Our target was a DUF3303 family protein from the Bacteroidota/Chlorobiota group, or possibly one domain of it: MQFMIVEHFKPGKTREIYTRAGTRGRMIPDGLHFVNSWVSENLTTCYQVMETNDINLLHDWISHWNDLVDFEIIPVISSSAARQIALDPGEQ

We started from this antibody Fv: VH: EVQLVESGGSVVQPGRALRLSCAASGITFKDYNMYWVRQAPGKGLEWLGVIWFLDSRTYYADSVKGRFTISRDNSKNTLYLQMNSLRIEDTAVYYCAKALRPRYINKSAMDVWGQGTTVTVSS VL: QSVLTQPRSVSGSPGQSVTISCTGTSSNVGRGYDVSWYQQHPGKAPKFMIYDDSNRASGVPDRFSGSKSGNTASLIISGLQAEDEADYYCSSRTKDFRVVFGGGTQLTVL

In silico complex, binder last:
């Protein structure tokens, strides 16, 4: 399962976020896979794709960051999978 | 207009069980964390628990953990509270509430509340 | 005992300002978790007033404002009106994904 994770940095916490990442690492548990990420140019938001078969790992990862970051989570699929679903005549 | 309507409150004896319902309308119910909060007569608000949108994960206040179960049926836009082993101190108005924003995990603001349903536990 | 400490009551005259405090700990209010405020008139459900420490909910007059510093959040009500007489509750999250309410503050407008 893939998720678009929109990380909203809490106001004034950007420096603390990167300091914690530098001292503790990303704290991603085994079985939760980082795919890619992008940060807004004003350093307030990170758009990150994560993949796991166990949602509990997602919750565990978030628990290390939820004092500094507000998490919006959107289940996502590939564009090719979306095309197959959208063009399926039996699912109209 | 978003609306939450609780039902199922009644007078019951200690030790019995009761199930409350909260019917939601005017939102994409499956995308929101949902809450139960109670208020005993003359007392303040007491948060009871939350059920998350993503995987229906639940968290409970210590006062009800092990006795109360929160569940949801997204096909019916309905939130439930199953209350077992009821005690006199569970007498309260029970409110359901929805999260302010959809698809967030670690925010706690509750923007829409139901009118409440009254549970009285007495012998 | 409430985890968040609010004064039991406050009072003010019409047109004046009052401040309602909500004091927690470094494990909740001081941890950077969002603080919300709710108004409750007798016999009514709570009404959503302030979120994310200082943002007003839709339809809330700008005479209501919120702030947070350290372990203490504050609700400030300026230009008091008779209809502001109500109970006020703060809330914060804990690291365990639980929510805690303050004990509530009864505002009297004299």
């Amino acid at each position: 399962m893939q998720f678009m994770i929109v990380e909203h940095f809490k106001p004034g916490k950007t420096r603390e976020i990167y300091t914690r990442a530098g001292t503790r690492g990303r704290m991603i548990p085994d079985g939760l896979h980082f795919v890619n990420s992008w940060v807004s140019e004003n350093l307030t938001t990170c758009y990150q794709v994560m993949e796991t078969n166990d949602i509990n790992l997602l919750h565990d990862w978030i628990s290390h960051w939820n004092d500094l970051v507000d998490f919006e989570i959107i289940p996502v699929i590939s564009s090719s999978a979306a095309r197959q679903i959208a063009l399926d005549p039996g699912e109209q | 207009e978003v609306q939450l309507v609780e039902s199922g409150g009644s007078v019951v004896q200690p030790g019995r069980a009761l199930r409350l319902s909260c019917a939601a309308s005017g939102i994409t119910f499956k995308d929101y964390n949902m809450y139960w909060v109670r208020q005993a007569p003359g007392k303040g608000l007491e948060w009871l628990g939350v059920i998350w949108f993503l995987d229906s994960r639940t968290y409970y206040a210590d006062s009800v953990k092990g006795r109360f179960t929160i569940s949801r049926d997204n096909s019916k836009n309905t939130l439930y509270l199953q209350m077992n082993s009821l005690r006199i101190e569970d007498t309260a108005v029970y409110y359901c509430a929805k999260a302010l924003r959809p698809r967030y995990i670690n925010k706690s603001a509750m923007d829409v509340w139901g009118q409440g349903t009254t549970v009285t536990v007495s012998s | 005992q409430s985890v968040l400490t609010q004064p039991r009551s406050v009072s003010g005259s019409p047109g004046q300002s009052v401040t309602i405090s909500c004091t927690g700990t470094s494990s909740n209010v001081g941890r950077g978790y969002d603080v919300s405020w709710y108004q409750q008139h007798p016999g009514k459900a709570p009404k959503f007033m302030i979120y994310d420490d200082s943002n007003r909910a839709s339809g809330v007059p700008d005479r209501f404002s919120g702030s947070k510093s350290g372990n203490t959040a504050s609700l400030i009500i300026s230009g008091l009106q008779a209809e502001d007489e109500a109970d006020y509750y703060c809330s914060s999250r804990t690291k365990d994904f639980r929510v805690v309410f303050g004990g509530g503050t009864q505002l009297t407008v004299l």

The site combined the target's strand from V69 to P75, the helical stretch from I55 to H64, and the N66 and D67 loop between them, with F3, H8 and K10 alongside. I'll label antibody residues HC or LC, for heavy or light chain, numbered sequentially along each. At the outset, CDR-H3 ran along the strand, CDR-H2 met the helix and the strand's far end, and the light chain sat by the loop. Every structure and binding verdict here was computed, and none was measured.

We looked first at LC R93E, and the predicted call was a large loss of binding. This CDR-L3 arginine had only grazed target N66, yet with glutamate the complex could not be placed reliably. So faint a contact did not explain the drop, and the starting antibody remained the working design.

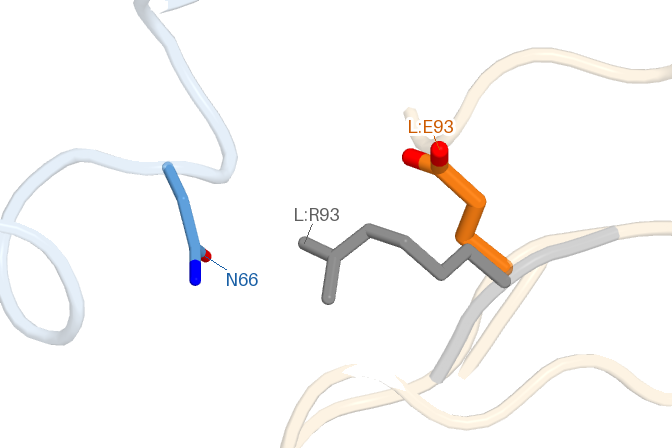
LC R93E laid onto the earlier pose near target N66, with the old side chain gray, the new one orange and target residues blue. Throughout, dashed lines are the polar contacts of just the one model drawn; the text follows the consensus of the predictions, so the two can differ.

After LC Y33R, predicted affinity decreased relative to the working design. The CDR-L1 tyrosine had rested against target D67, whereas the arginine lay against target P11. LC R31 also lost its salt bridge to D67, and HC K107 came close to the like charge of target K10. The ring may have helped seat the antibody on that loop, and we kept it.

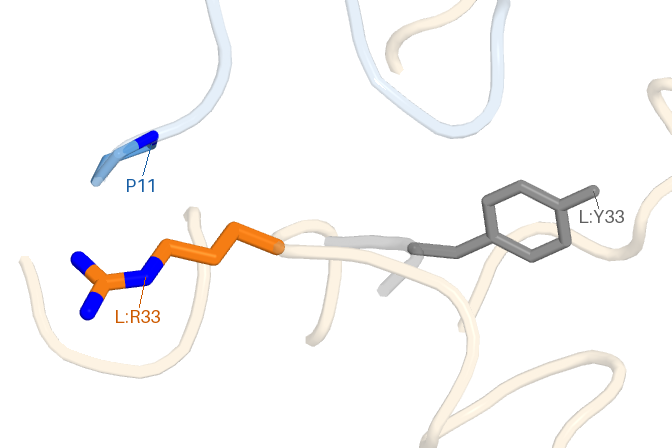
LC Y33R with target P11, the old binder laid onto the new pose.

Giving the binder HC R103L, in CDR-H3, left modelled binding about the same. Leucine gave up the salt bridge to target E72 but preserved the backbone hydrogen bond with target I73, while small contacts appeared elsewhere. That suggested the charge was dispensable, though with no gain, the arginine stayed.

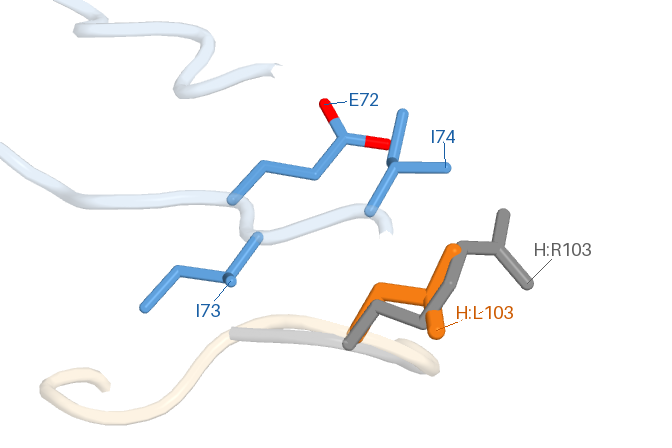
HC R103L with target E72, I73 and I74.

Next door we tried HC Y104F, and the prediction was enhanced binding. Tyrosine had hydrogen-bonded to target H8 and lain against H8, D70, F71 and E72. Phenylalanine kept all that packing without the hydroxyl. A partly buried hydroxyl has to shed water, and perhaps its bond had not repaid that cost. This became the working design.

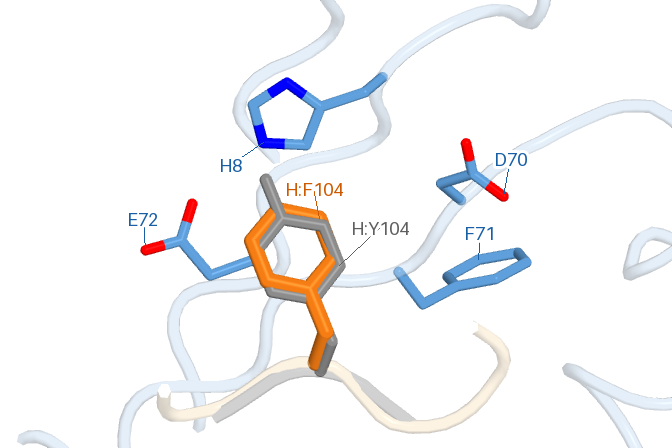
HC Y104F with target H8, D70, F71 and E72.

With LC R93E made on this new background, predicted affinity increased. The glutamate had no lasting contact in place of the arginine's brush with target N66. Elsewhere, LC F97 picked up target I62, and HC D55 let go of target H59. Those shifts hardly explained why the same mutation had fared so differently before, but we carried it forward.

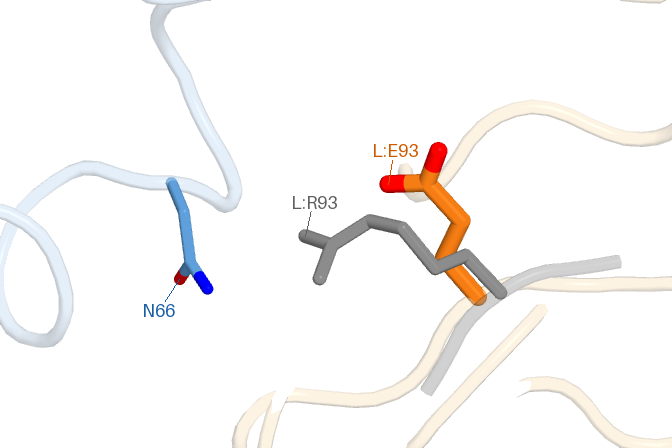
LC R93E beside target N66.

Introducing HC R103P brought a large predicted loss of binding, with no trustworthy pose. The arginine had been joined to target I73 through its backbone. Proline has no amide hydrogen and restricts the chain's shape, so it plausibly disrupted a pairing that leucine had preserved. We set it aside.

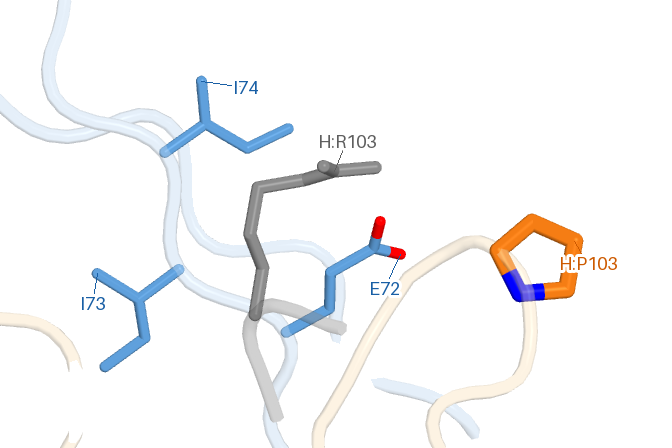
HC R103P laid onto the earlier pose, with target E72, I73 and I74.

Then came HC F53L together with HC N106D, and the computed call was sharply reduced binding. HC F53, in CDR-H2, had lightly touched target I73. HC N106, in CDR-H3, had hydrogen-bonded to the backbone of target N66, V69 and F71. The double mutant had no dependable pose. Aspartate lacks asparagine's side-chain donor and would put negative charge near target D70, a possible cause, although this design could not separate the mutations. Neither was kept.

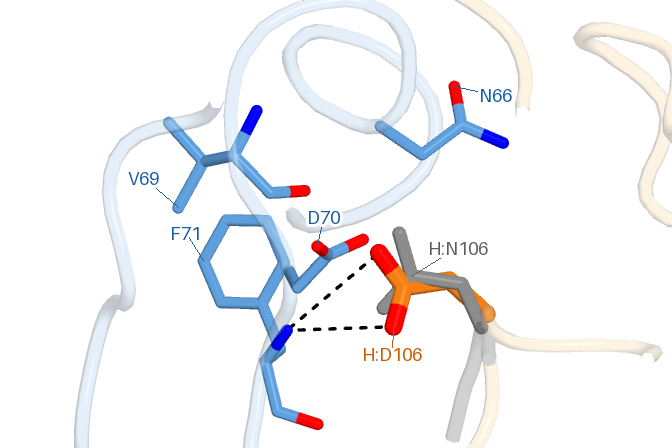
HC N106D with target N66, V69, D70 and F71.

Following HC R103Y, modelled affinity fell. Tyrosine retained the backbone bond to target I73 and added packing against I74, but the pose shifted. HC F104 lost touch with target D70, and HC N106 no longer leaned on target N66. Accommodating the ring seemed to cost its neighbours more than it earned, so arginine remained.

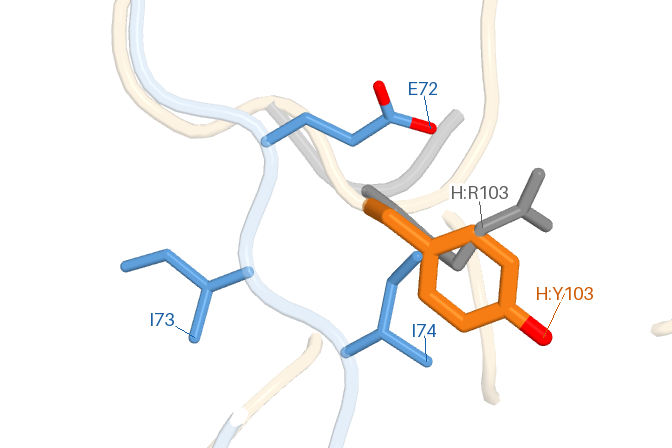
HC R103Y with target E72, I73 and I74.

Putting LC R31G into CDR-L1 gave a predicted improvement in binding. The arginine had packed against target D67 and formed a salt bridge with it, but it had also sat near the positive charge of target R20. Glycine only skimmed D67. Relief of that repulsion, or a freer loop, may have outweighed the salt bridge. The mutation joined the working design.

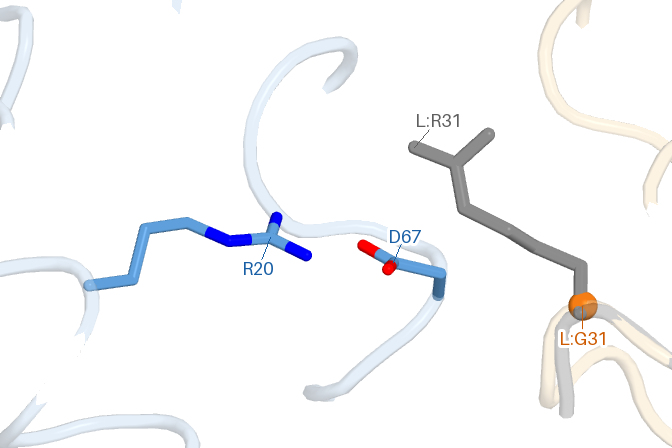
LC R31G with target R20 and D67.

We looked at HC R57V with LC G31Y, and the prediction was much weaker binding. In CDR-H2, arginine had hydrogen-bonded to target N56 and H59, while valine could only nestle against H59. The new tyrosine bonded to target N66 and covered N66 and D67, as LC Y33 lost its own contact with N66. Either the missing helix bonds or crowding at the loop could have been responsible. We dropped both mutations.

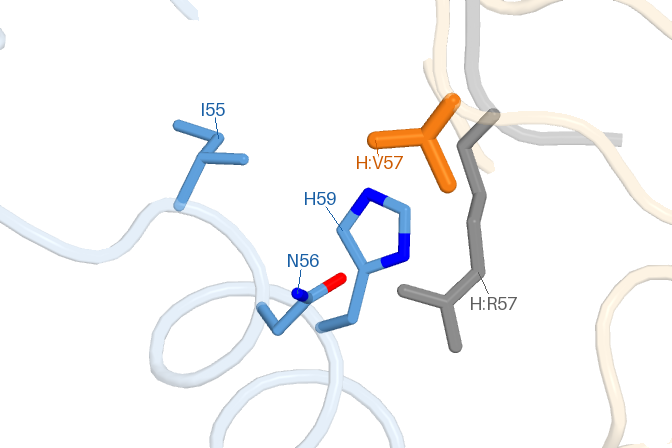
HC R57V with target I55, N56 and H59.

With HC F104P, predicted affinity decreased steeply. The phenylalanine had spread across target H8, D70, F71 and E72, and proline just reached F71. Losing that broad surface, and probably distorting CDR-H3 where it followed the strand, would account for the result. Phenylalanine stayed.

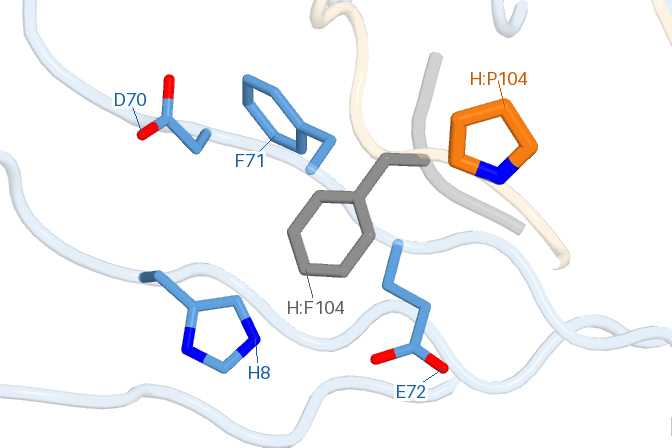
HC F104P with target H8, D70, F71 and E72.

When the binder took on LC D34S, in CDR-L1, computed binding was essentially unchanged. Aspartate had formed a salt bridge with target K10 while sitting near the like charge of target D70. Serine made only a glancing contact with K10. An attraction and a repulsion had gone together, perhaps cancelling, and we kept the aspartate.

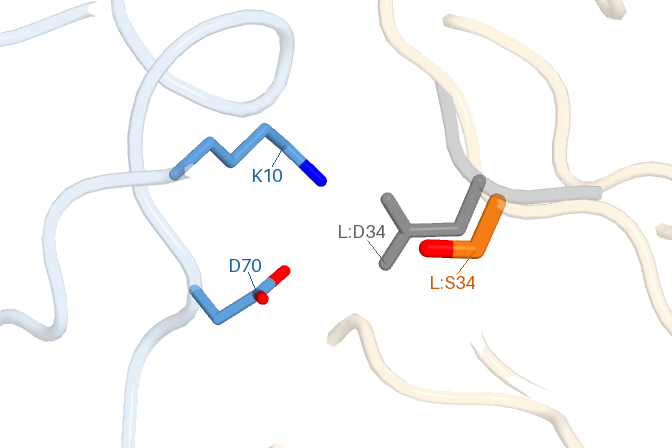
LC D34S with target K10 and D70.

We then tried HC F53L alone, and the predicted call was reduced binding. Phenylalanine had been resting on target I73, whereas leucine found no stable partner. HC N106 also lost its bond to the backbone of target N66, despite gains elsewhere. The ring's reach probably mattered, so we retained it. This drop was milder than when HC N106D came along, hinting that the aspartate had added harm, although the backgrounds differed.

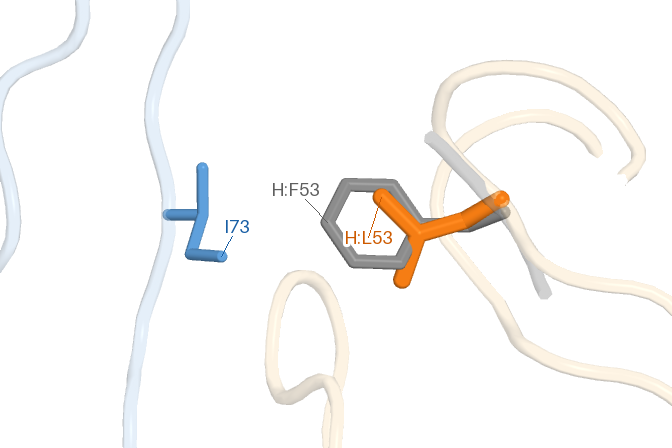
HC F53L with target I73.

After HC W52E and HC R101A together, modelled affinity rose. In CDR-H2, tryptophan had simply lain against target H59. Glutamate kept that contact and added a hydrogen bond, a natural match for histidine. HC I105 and LC F97 also closed on H59, though HC N106 lost its bond to target N66's backbone. Position 101 in CDR-H3 had no persistent target contact before or after, but could have influenced loop shape or charge. Neither mutation could take sole credit, and both entered the working design.

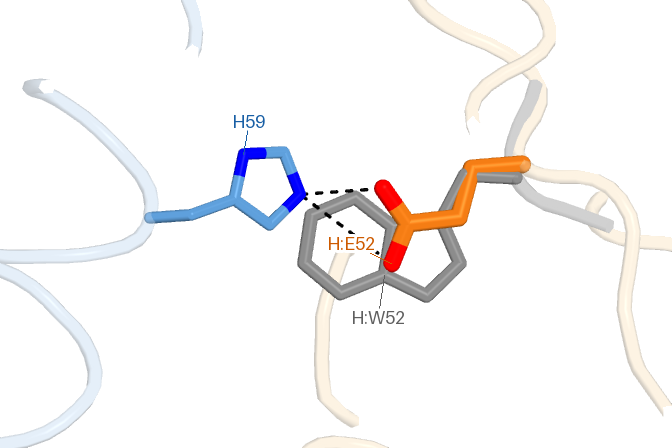
HC W52E with target H59.

Making LC D34S on this background produced no real change in predicted binding. This time serine replaced the salt bridge to target K10 with a hydrogen bond. It removed its position's repulsion with target D70, but LC D52 now sat near that same negative charge. The trade again looked even, and aspartate stayed.

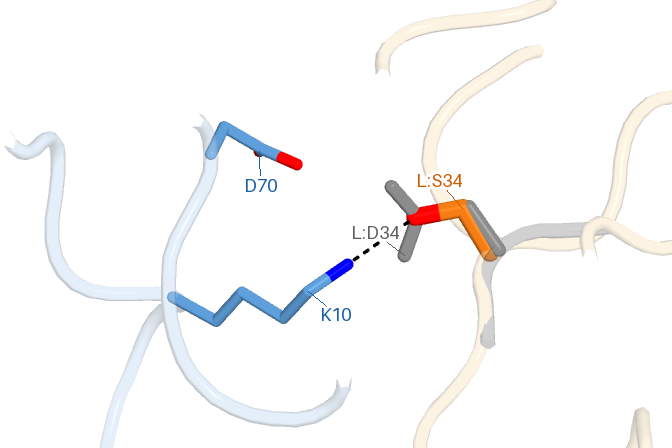
LC D34S with target K10 and D70.

We looked at HC R103W, and the prediction was weaker binding. Tryptophan held the backbone bond to target I73 and exchanged the E72 salt bridge for packing on target E72 and I74. LC D52 again approached target D70. Since leucine had lost that bridge harmlessly, and tyrosine had also hurt, aromatic bulk seemed the likelier problem. We left the arginine in place.

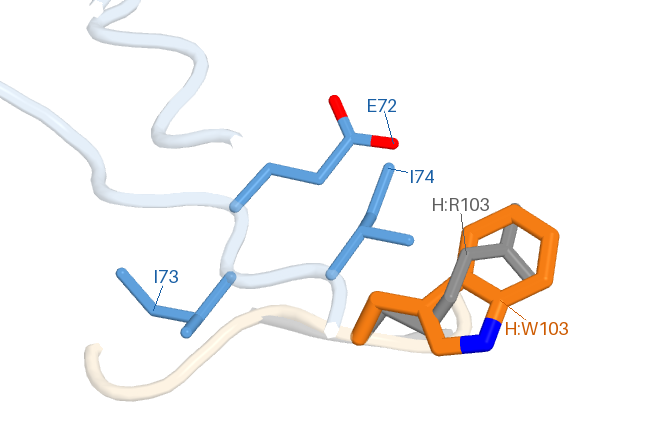
HC R103W with target E72, I73 and I74.

The best design overall therefore carried HC W52E, R101A and Y104F, with LC R31G and R93E. It had a confidently modelled interface and was predicted to bind far better than the start: VH: EVQLVESGGSVVQPGRALRLSCAASGITFKDYNMYWVRQAPGKGLEWLGVIEFLDSRTYYADSVKGRFTISRDNSKNTLYLQMNSLRIEDTAVYYCAKALAPRFINKSAMDVWGQGTTVTVSS VL: QSVLTQPRSVSGSPGQSVTISCTGTSSNVGGGYDVSWYQQHPGKAPKFMIYDDSNRASGVPDRFSGSKSGNTASLIISGLQAEDEADYYCSSETKDFRVVFGGGTQLTVL

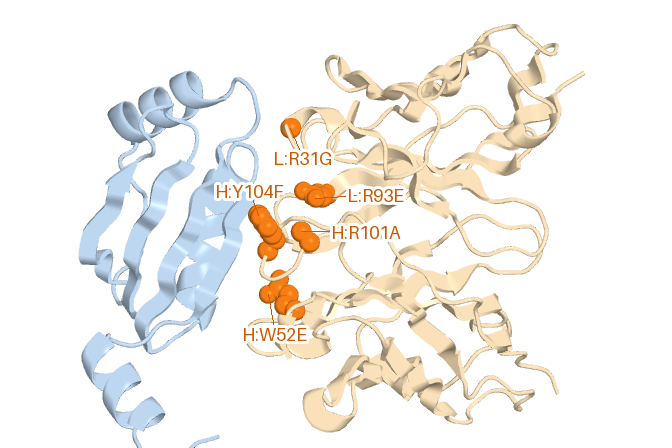
The whole final complex, with the target pale blue, the binder pale orange and the side chains that differ from the start as orange spheres.

So what did this target want? The predictions favored CDR-H3 running along its strand, with backbone bonds from HC 103 to target I73 and from HC I105 to target F71. HC 103 accepted arginine or leucine, while aromatic rings did worse. HC 104 wanted a ring, preferably phenylalanine, and proline was strongly disfavored at both positions. HC N106 bonded to the strand's backbone and HC K107 paired with target D70, though neither was tested alone.

In CDR-H2, the predictions favored phenylalanine at HC 53 against target I73, beside the hydrophobic contacts of HC L54. Toward the helix, the best design offered hydrogen-bonding side chains, HC E52 for target H59 and HC R57 for target N56, with the caveat that each was varied only in a pair.

On the light chain, the models preferred tyrosine to arginine at LC 33, against the target's loop, and glycine to arginine at LC 31. LC 34 took aspartate or serine equally, and glutamate at LC 93 helped only on the HC F104 background. Overall, the predictions favored protecting the strand pairing and well-seated rings, and gave little reason to chase a salt bridge with a like charge waiting beside it.